# Fitting a helical minibinder to a metal-sulfur cluster assembly factor

This site on the metal-sulfur cluster assembly factor posed a mixed chemical problem. Nonpolar side chains lay beside acidic groups and exposed backbone, so a binder had to cover greasy surface while finding partners for any polar atoms it shielded from water. All structures and binding effects below were computed, and experiments might show something different.

Target sequence: MSPSALTKENVEDALTLVFDPEIHVDIVTMGLIYGVEILENKNVKVTMTMTTVACPYAPQLLKDVEEAVKEAGAHEVEIDVVFDPPWKPTPELRAMLGV

Starting minibinder: SPRSRKTRRMIDYMAEFQRVVMNLLRAARGEGPPVVTEADLERAFARFLDAVEDNPALRREARRERAEVLEALARQ

Co-folded model of the target and the binder:
């Protein structure tokens, strides 16, 4: 199987396969991904947030992000977890969740 | 690379800290004997803080979680 090109779009597509363990919505739809940068040597930096750090599933979520980005063709993955701006659900996501 | 090692270090120490926190909280609630100690909590906490030296929000939450565990244990 031929590898797909390593692009921002293909990385974002791979990230749609990563789901928040409590809400069961993919993390791209949730608005958790703040940025994707393709770096030299097929390295990738993902800037993302989380709804909480108290969740015992947070380390597995970050591992799933790393794995999905590697499946998209990345050699090494850097994850920058940020909380500024604070996460807020989009109007569409709020409607989906009934909040 | 240094970037990849930083990310793996953060993930690993976050997981270790969360595991120790969850074990001690379950023990404080009477849901089984503890399999880790307060010394394990302090070590895991220190390692996690070092791994996220430049992330004030993660550091704040780690401090809050540590305080919650110690408070729960003090009630036993």
């Amino acid at each position: 199987m031929s590898p797909s090109a390593l692009t921002k779009e293909n990385v974002e597509d791979a990230l749609t396969l990563v789901f928040d363990p409590e809400i069961h919505v993919d993390i791209v739809t949730m608005g958790l991904i703040y940025g994707v940068e393709i770096l030299e040597n097929k390295n990738v930096k993902v800037t993302m947030t989380m709804t909480t750090v108290a969740c015992p599933y947070a380390p597995q979520l970050l591992k799933d992000v790393e794995e999905a980005v590697k499946e998209a063709g990345a050699h090494e993955v850097e994850i920058d977890v940020v909380f500024d701006p604070p996460w807020k659900p989009t109007p569409e996501l709020r409607a989906m969740l009934g909040v | 690379s240094p970037r990849s090692r930083k990310t793996r270090r953060m993930i690993d120490y976050m997981a270790e800290f969360q595991r120790v926190v969850m074990n001690l909280l379950r023990a404080a609630r009477g849901e089984g004997p503890p399999v880790v100690t307060e010394a394990d909590l302090e070590r895991a906490f220190a390692r996690f803080l070092d791994a996220v030296e430049d992330n004030p929000a993660l550091r704040r939450e780690a401090r809050r979680e540590r305080a919650e565990v110690l408070e729960a244990l003090a009630r036993q």

The binder's first helix ran from target Glu76 and Ile79 past target Leu62 and Pro59, while its third helix met the target loops carrying Val53 and Phe83. Every mutation was in the binder, and each design was compared with the baseline, meaning the best design up to that point.

## T7A, N55Q, E61P and E65G

With T7A, N55Q, E61P and E65G, the design was predicted to bind much more weakly and had no reliable pose. Binder Thr7 and Asn55 had hydrogen-bonded to the backbone of target Ile79 and Val81. Those bonds may have been lost, and proline and glycine could have destabilized helix 3. The starting sequence remained the baseline.

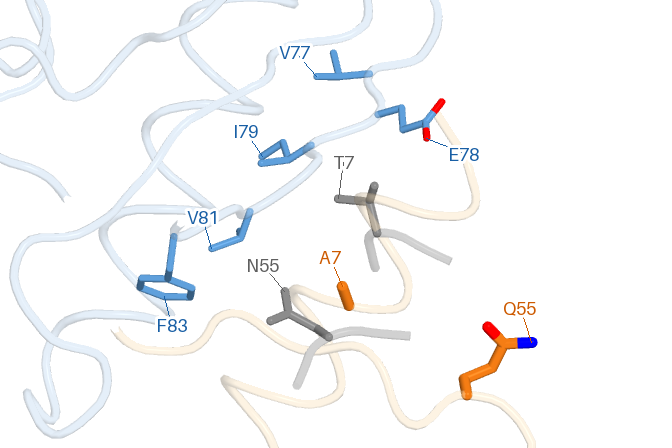
T7A and N55Q are overlaid on the earlier pose near target Ile79 and Val81, with old side chains gray, new ones orange and target residues blue. Dashes in these pictures mark polar contacts in a single prediction; the text follows the consensus of the predictions, so the two can differ.

## S1G, T7L, Q18S and M22Q

The design carrying S1G, T7L, Q18S and M22Q was predicted to bind much more tightly and became the baseline. In binder helix 1, Leu7 gave up threonine's hydrogen bond but lay against target Glu66 as well as Ile79. Binder Ser18 kept the bond to target Val53's backbone and added contact with target Ala54.

Binder Met22 had lacked a steady partner, whereas Gln22 hydrogen-bonded to target Ala54's backbone and rested on target Pro56. Binder Gly1 retained a backbone bond to target Glu76. Better nonpolar coverage and backbone pairing plausibly helped, although no mutation was isolated.

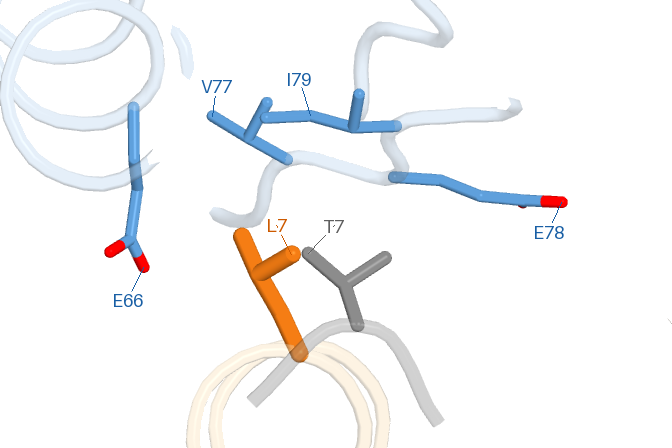
T7L is shown beside target Glu66, Val77, Glu78 and Ile79.

## R3E, L7Y, I11R and L58F

Predicted binding was far weaker after R3E, L7Y, I11R and L58F, with no dependable placement. Binder Arg3 had formed a salt bridge with target Glu78, which glutamate would probably repel. Arginine at binder position 11 brought charge to a largely nonpolar contact, and the two aromatic rings may have crowded spaces that leucine had filled.

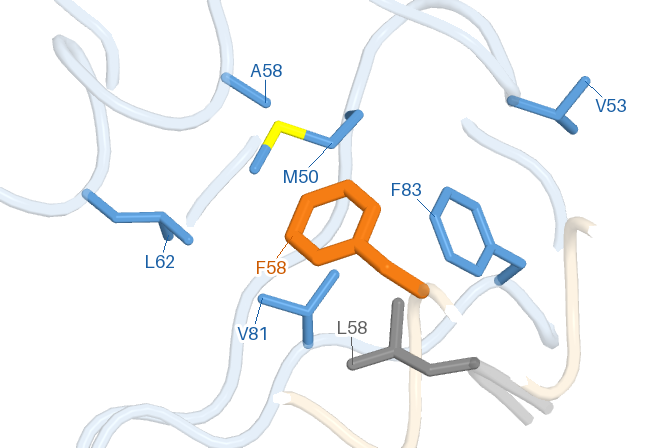
L58F appears among target Met50, Val53, Val81 and Phe83.

## I11N

On its own, I11N gave a design predicted to bind much more weakly. Binder Ile11, in helix 1, had nestled against target Pro59, Leu62 and Lys63, and the variant found no convincing pose. The likely explanation was that this patch needed hydrocarbon, since burying an amide without hydrogen-bond partners is costly.

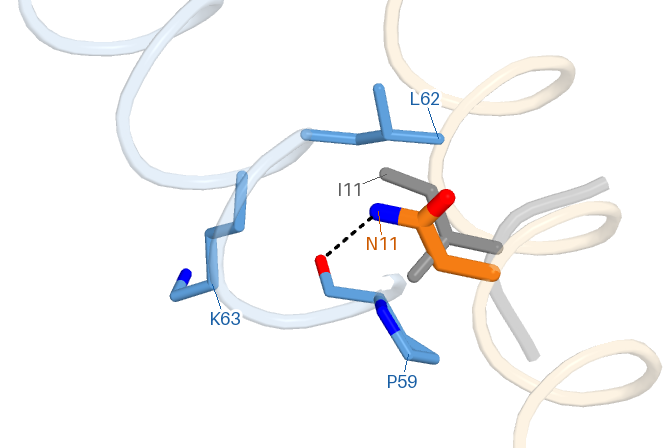
I11N is drawn with target Pro59, Leu62 and Lys63.

## Q22W, N55M and A62W

Together, Q22W, N55M and A62W sharply weakened predicted binding and left the pose uncertain. Binder Gln22 had hydrogen-bonded to target Ala54, and binder loop residue Asn55 to target Asp80 and Val81. Losing both amides may have been expensive. Tryptophan might also have been too large for binder position 62, where alanine had only grazed target Val53.

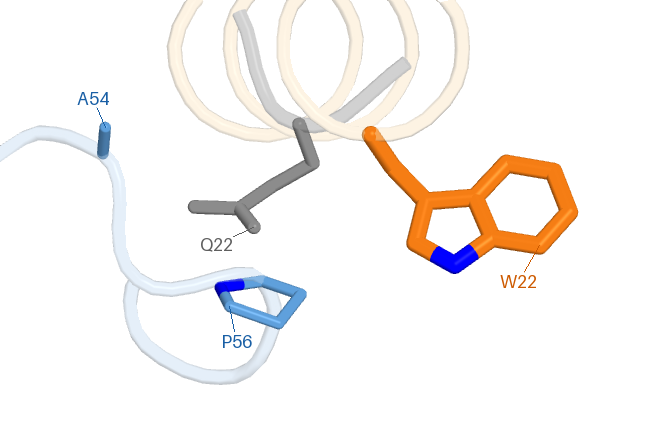
Q22W is superimposed on the earlier pose beside target Ala54 and Pro56.

## S4T, L7V, V21L and E61M

The S4T, L7V, V21L and E61M design was predicted to bind far more weakly. Binder Val7 kept contact with target Ile79 but traded target Glu66 for Glu78, while binder Leu21 lost valine's contact with target Ala54. The hydroxyl at binder position 4 switched from target Glu76 to Lys70, and binder Met61 kept glutamate's partners. These shifts suggested a poorer fit along helix 1 without identifying a single cause.

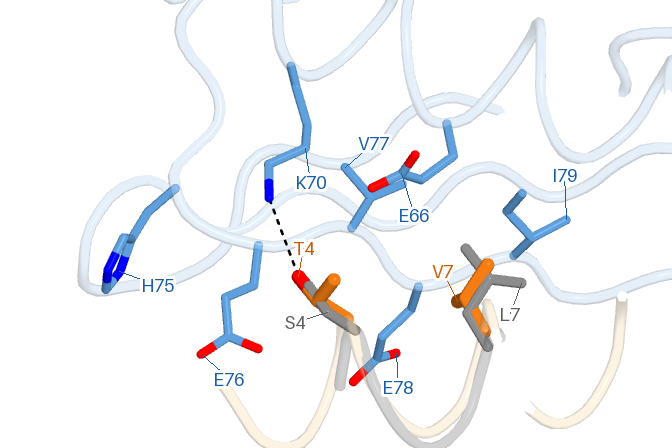
S4T and L7V are shown near target Glu66, Lys70, Glu76, Glu78 and Ile79.

## L7H, S18Q, N55R and A57W

Combining L7H, S18Q, N55R and A57W made modelled binding much weaker, and no trustworthy complex emerged. Histidine was a more polar neighbor for target Ile79 than leucine, while arginine and tryptophan added bulk near target Val81. Glutamine at binder position 18 had bonded to target Val53 in the starting design, so it was a less obvious suspect.

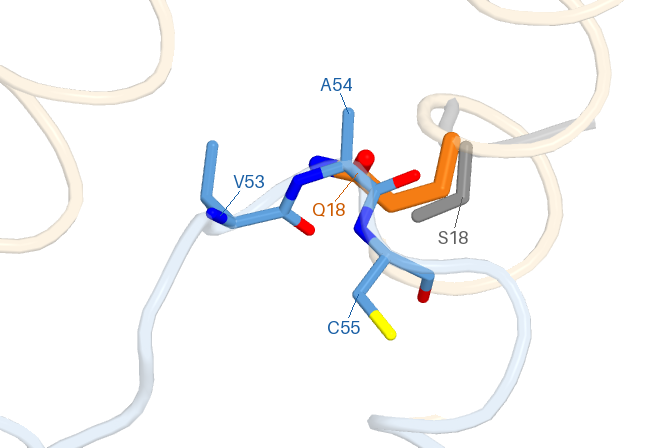
S18Q is laid onto the earlier pose next to target Val53, Ala54 and Cys55.

## M10L

With M10L alone, the binder was predicted to bind more weakly. Its Met10, in helix 1, had only brushed target Leu62 and Ile79, whereas leucine sat more firmly on target Leu62. The contacts did not explain the loss, though methionine's flexible, unbranched chain may have been easier to accommodate.

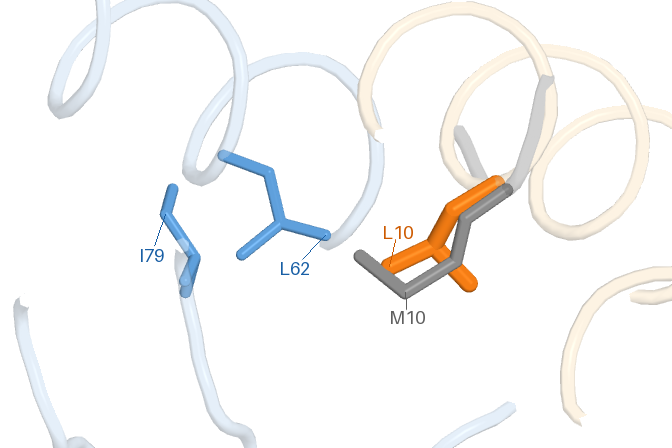
M10L appears beside target Leu62 and Ile79.

## M14V, L58Y and E61F

M14V, L58Y and E61F yielded a design expected to bind much more weakly, without a settled pose. Binder Met14 had spanned target Val53 and Leu62, a reach valine probably lacked. In helix 3, binder Leu58 and Glu61 had both leaned on target Phe83, where two new rings may not have fitted.

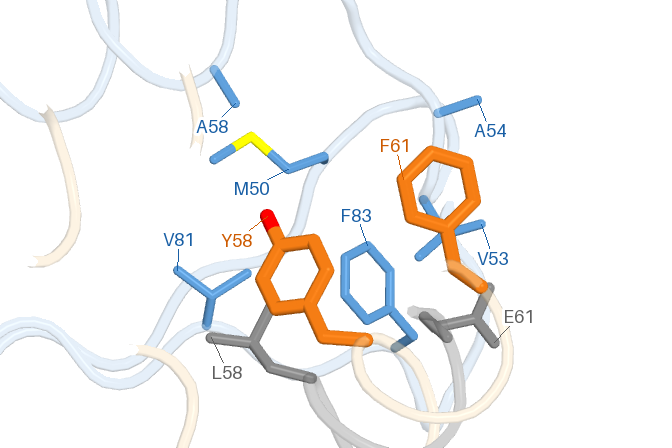
L58Y and E61F are drawn with target Val53, Ala54, Val81 and Phe83.

## R3M, M14V, F17D and S18M

After R3M, M14V, F17D and S18M, predicted binding was far weaker and the binder could not be placed reliably. Methionine could reproduce neither the salt bridge from binder Arg3 to target Glu78 nor the hydroxyl chemistry of binder Ser18. Shortening binder Met14 and introducing a charge near target Val53 may have added to the cost.

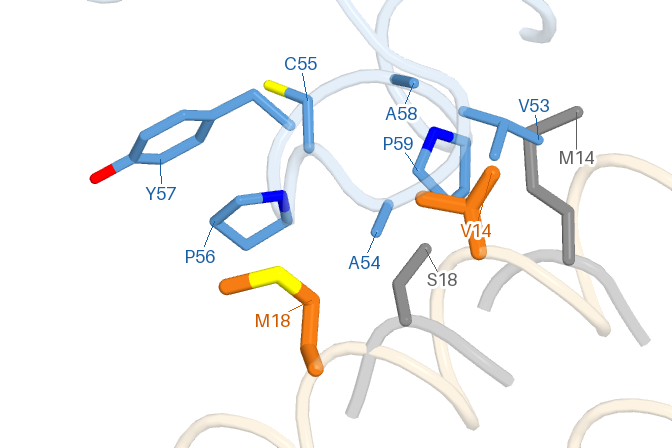
M14V and S18M are overlaid on the earlier pose along target Val53 through Pro59.

## R3N, M14Y and E61M

A binder bearing R3N, M14Y and E61M was predicted to bind much more weakly, with its orientation unresolved. Asparagine removed the positive charge facing target Glu78, and tyrosine may have been too rigid for the space between target Val53 and Leu62. E61M had preserved its contacts in an earlier design, but its own effect remained unknown.

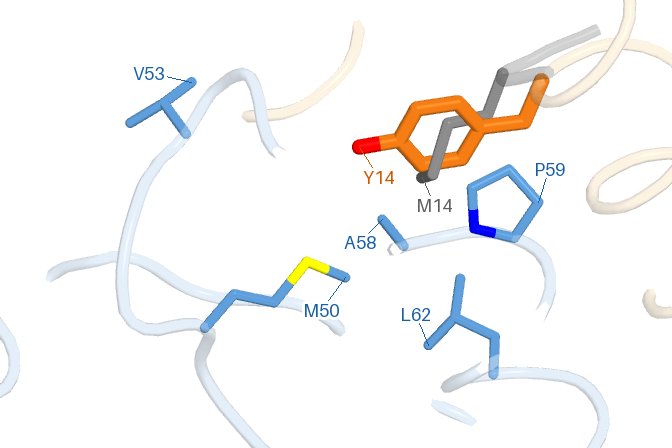
M14Y is shown among target Met50, Val53, Ala58, Pro59 and Leu62.

## F17L

The single mutation F17L weakened predicted binding. Binder Phe17 had made glancing contact with target Val53, and leucine stayed similarly peripheral. Elsewhere, binder Gln22 lost its hydrogen bond to target Ala54, while binder Glu65 gained bonds to the same loop's backbone. The ring may therefore have helped position the helices around that loop.

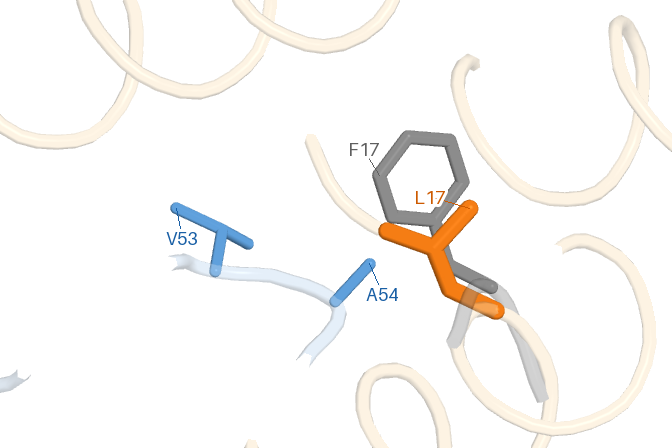
F17L appears next to target Val53 and Ala54.

## M10F

M10F produced a design predicted to bind far more weakly. Phenylalanine pressed against target Leu62 and Val81, where binder Met10 had made little contact. As with leucine, closer contact brought no benefit. One interpretation was that a wider, stiffer side chain here disturbed how helix 1 sat on the target.

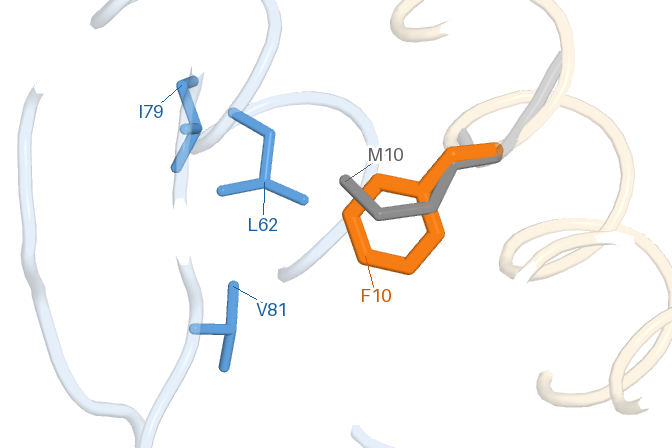
M10F is drawn beside target Leu62, Ile79 and Val81.

## P2S, R3K and F48H

With P2S, R3K and F48H, computed binding became much weaker and no clear pose remained. Lysine kept the charge of binder Arg3 but perhaps not its fit against target Asn43, Glu76 and Glu78. In helix 2, binder Phe48 had covered target Val53, a job less suited to polar histidine. Neither effect could be separated from the loss of binder Pro2.

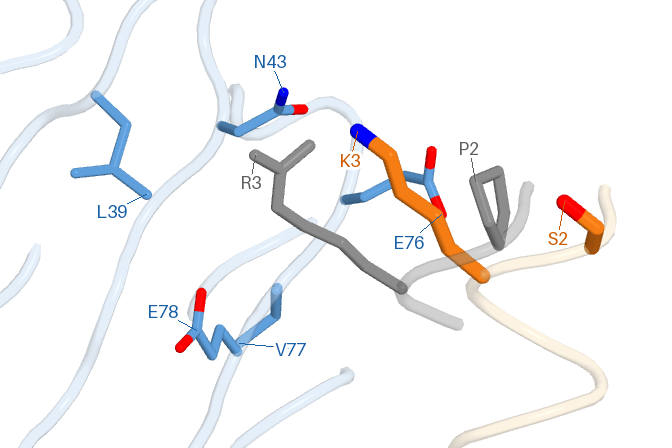
R3K and P2S are superimposed on the earlier pose near target Asn43, Glu76 and Glu78.

## R3F, F17V, N55M and L58V

The combination of R3F, F17V, N55M and L58V was predicted to bind much more weakly and lacked a credible bound structure. It removed the binder's Arg3 charge and Asn55 amide, both partners for the target's strand. Valine may also have fallen short of target Val81 and Phe83, which binder Leu58 had reached.

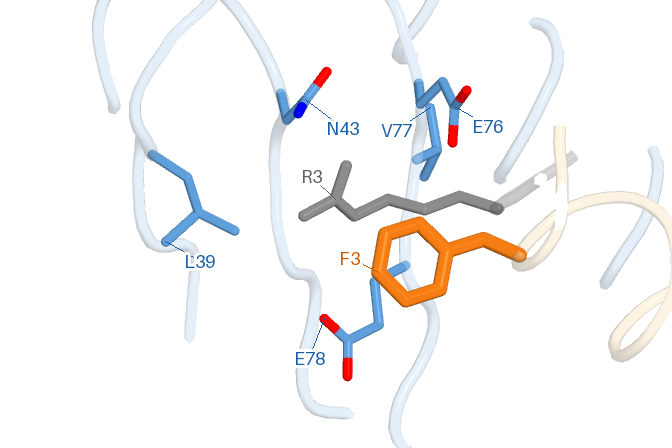
R3F is shown with target Leu39, Asn43, Glu76 and Glu78.

## A57G

With A57G alone, the binder was predicted to bind more tightly, and the mutation was carried forward. Binder Ala57, early in helix 3, had skimmed target Val81, Val82 and Phe83, whereas glycine only grazed the last of these. No new contact explained the gain. Removing the methyl group may have eased crowding or let the backbone relax.

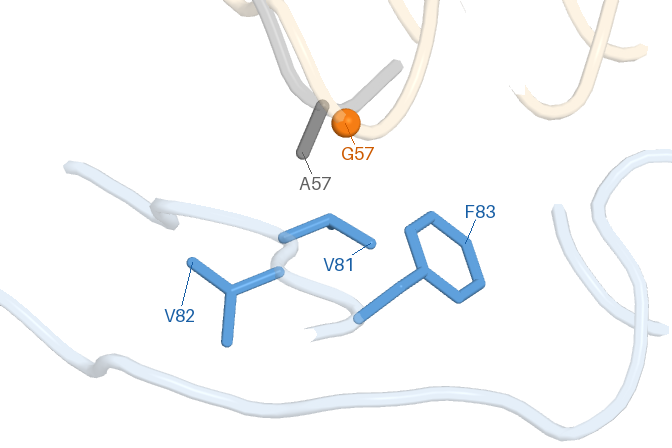
A57G appears beside target Val81, Val82 and Phe83.

## Y13E, N23D and E65T

Adding Y13E, N23D and E65T tightened predicted binding, and all three entered the baseline. Binder positions 13 and 23 had no persistent target partner before or after. Binder Glu65 had hydrogen-bonded to target Thr52 and rested on target Ala54, while threonine only brushed that loop. The contacts left the improvement unexplained, and no single mutation could take credit.

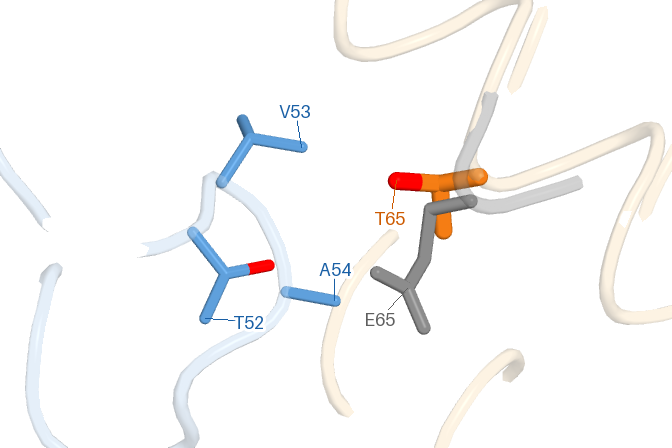
E65T is drawn near target Thr52, Val53 and Ala54.

## What this target wanted from a binder

The best design carried S1G, T7L, Y13E, Q18S, M22Q, N23D, A57G and E65T. It was predicted to bind much more tightly than the start, with a confidently modelled interface.

Final sequence: GPRSRKLRRMIDEMAEFSRVVQDLLRAARGEGPPVVTEADLERAFARFLDAVEDNPGLRREARRTRAEVLEALARQ

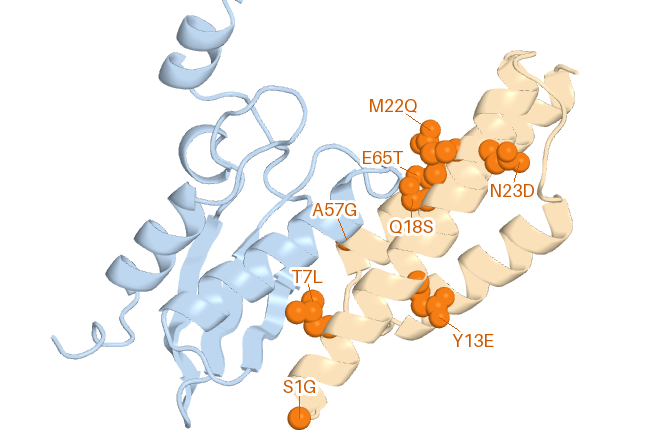
The final complex shows the target in pale blue and the binder in pale orange, with side chains that differ from the start as orange spheres.

The predictions favored a nonpolar stripe on binder helix 1: Leu7 against target Ile79, Ile11 against target Pro59 and Leu62, and flexible Met14 reaching between target Val53 and Leu62. Binder Val21, Phe48, Leu58 and Glu61 extended the coverage around target Val53, Ala54 and Phe83. Of these positions, only 11 was tested alone.

Around that stripe, the favored design matched the target's polar groups. Binder Arg3 paired with target Glu40 and Glu78, binder Arg8 with target Glu66, and binder Gly1 and Ser4 with target Glu76. The binder's small Ser18 hydroxyl and Gln22 amide met the backbone around target Ala54, while its Asn55 met that of target Val81.

The predictions argued against a polar residue at binder position 11, leucine or phenylalanine in place of its Met10, and trimming its Phe17, while they favored glycine at 57. More tentatively, they discouraged replacing binder Arg3 or Asn55 and adding aromatic bulk to the interface.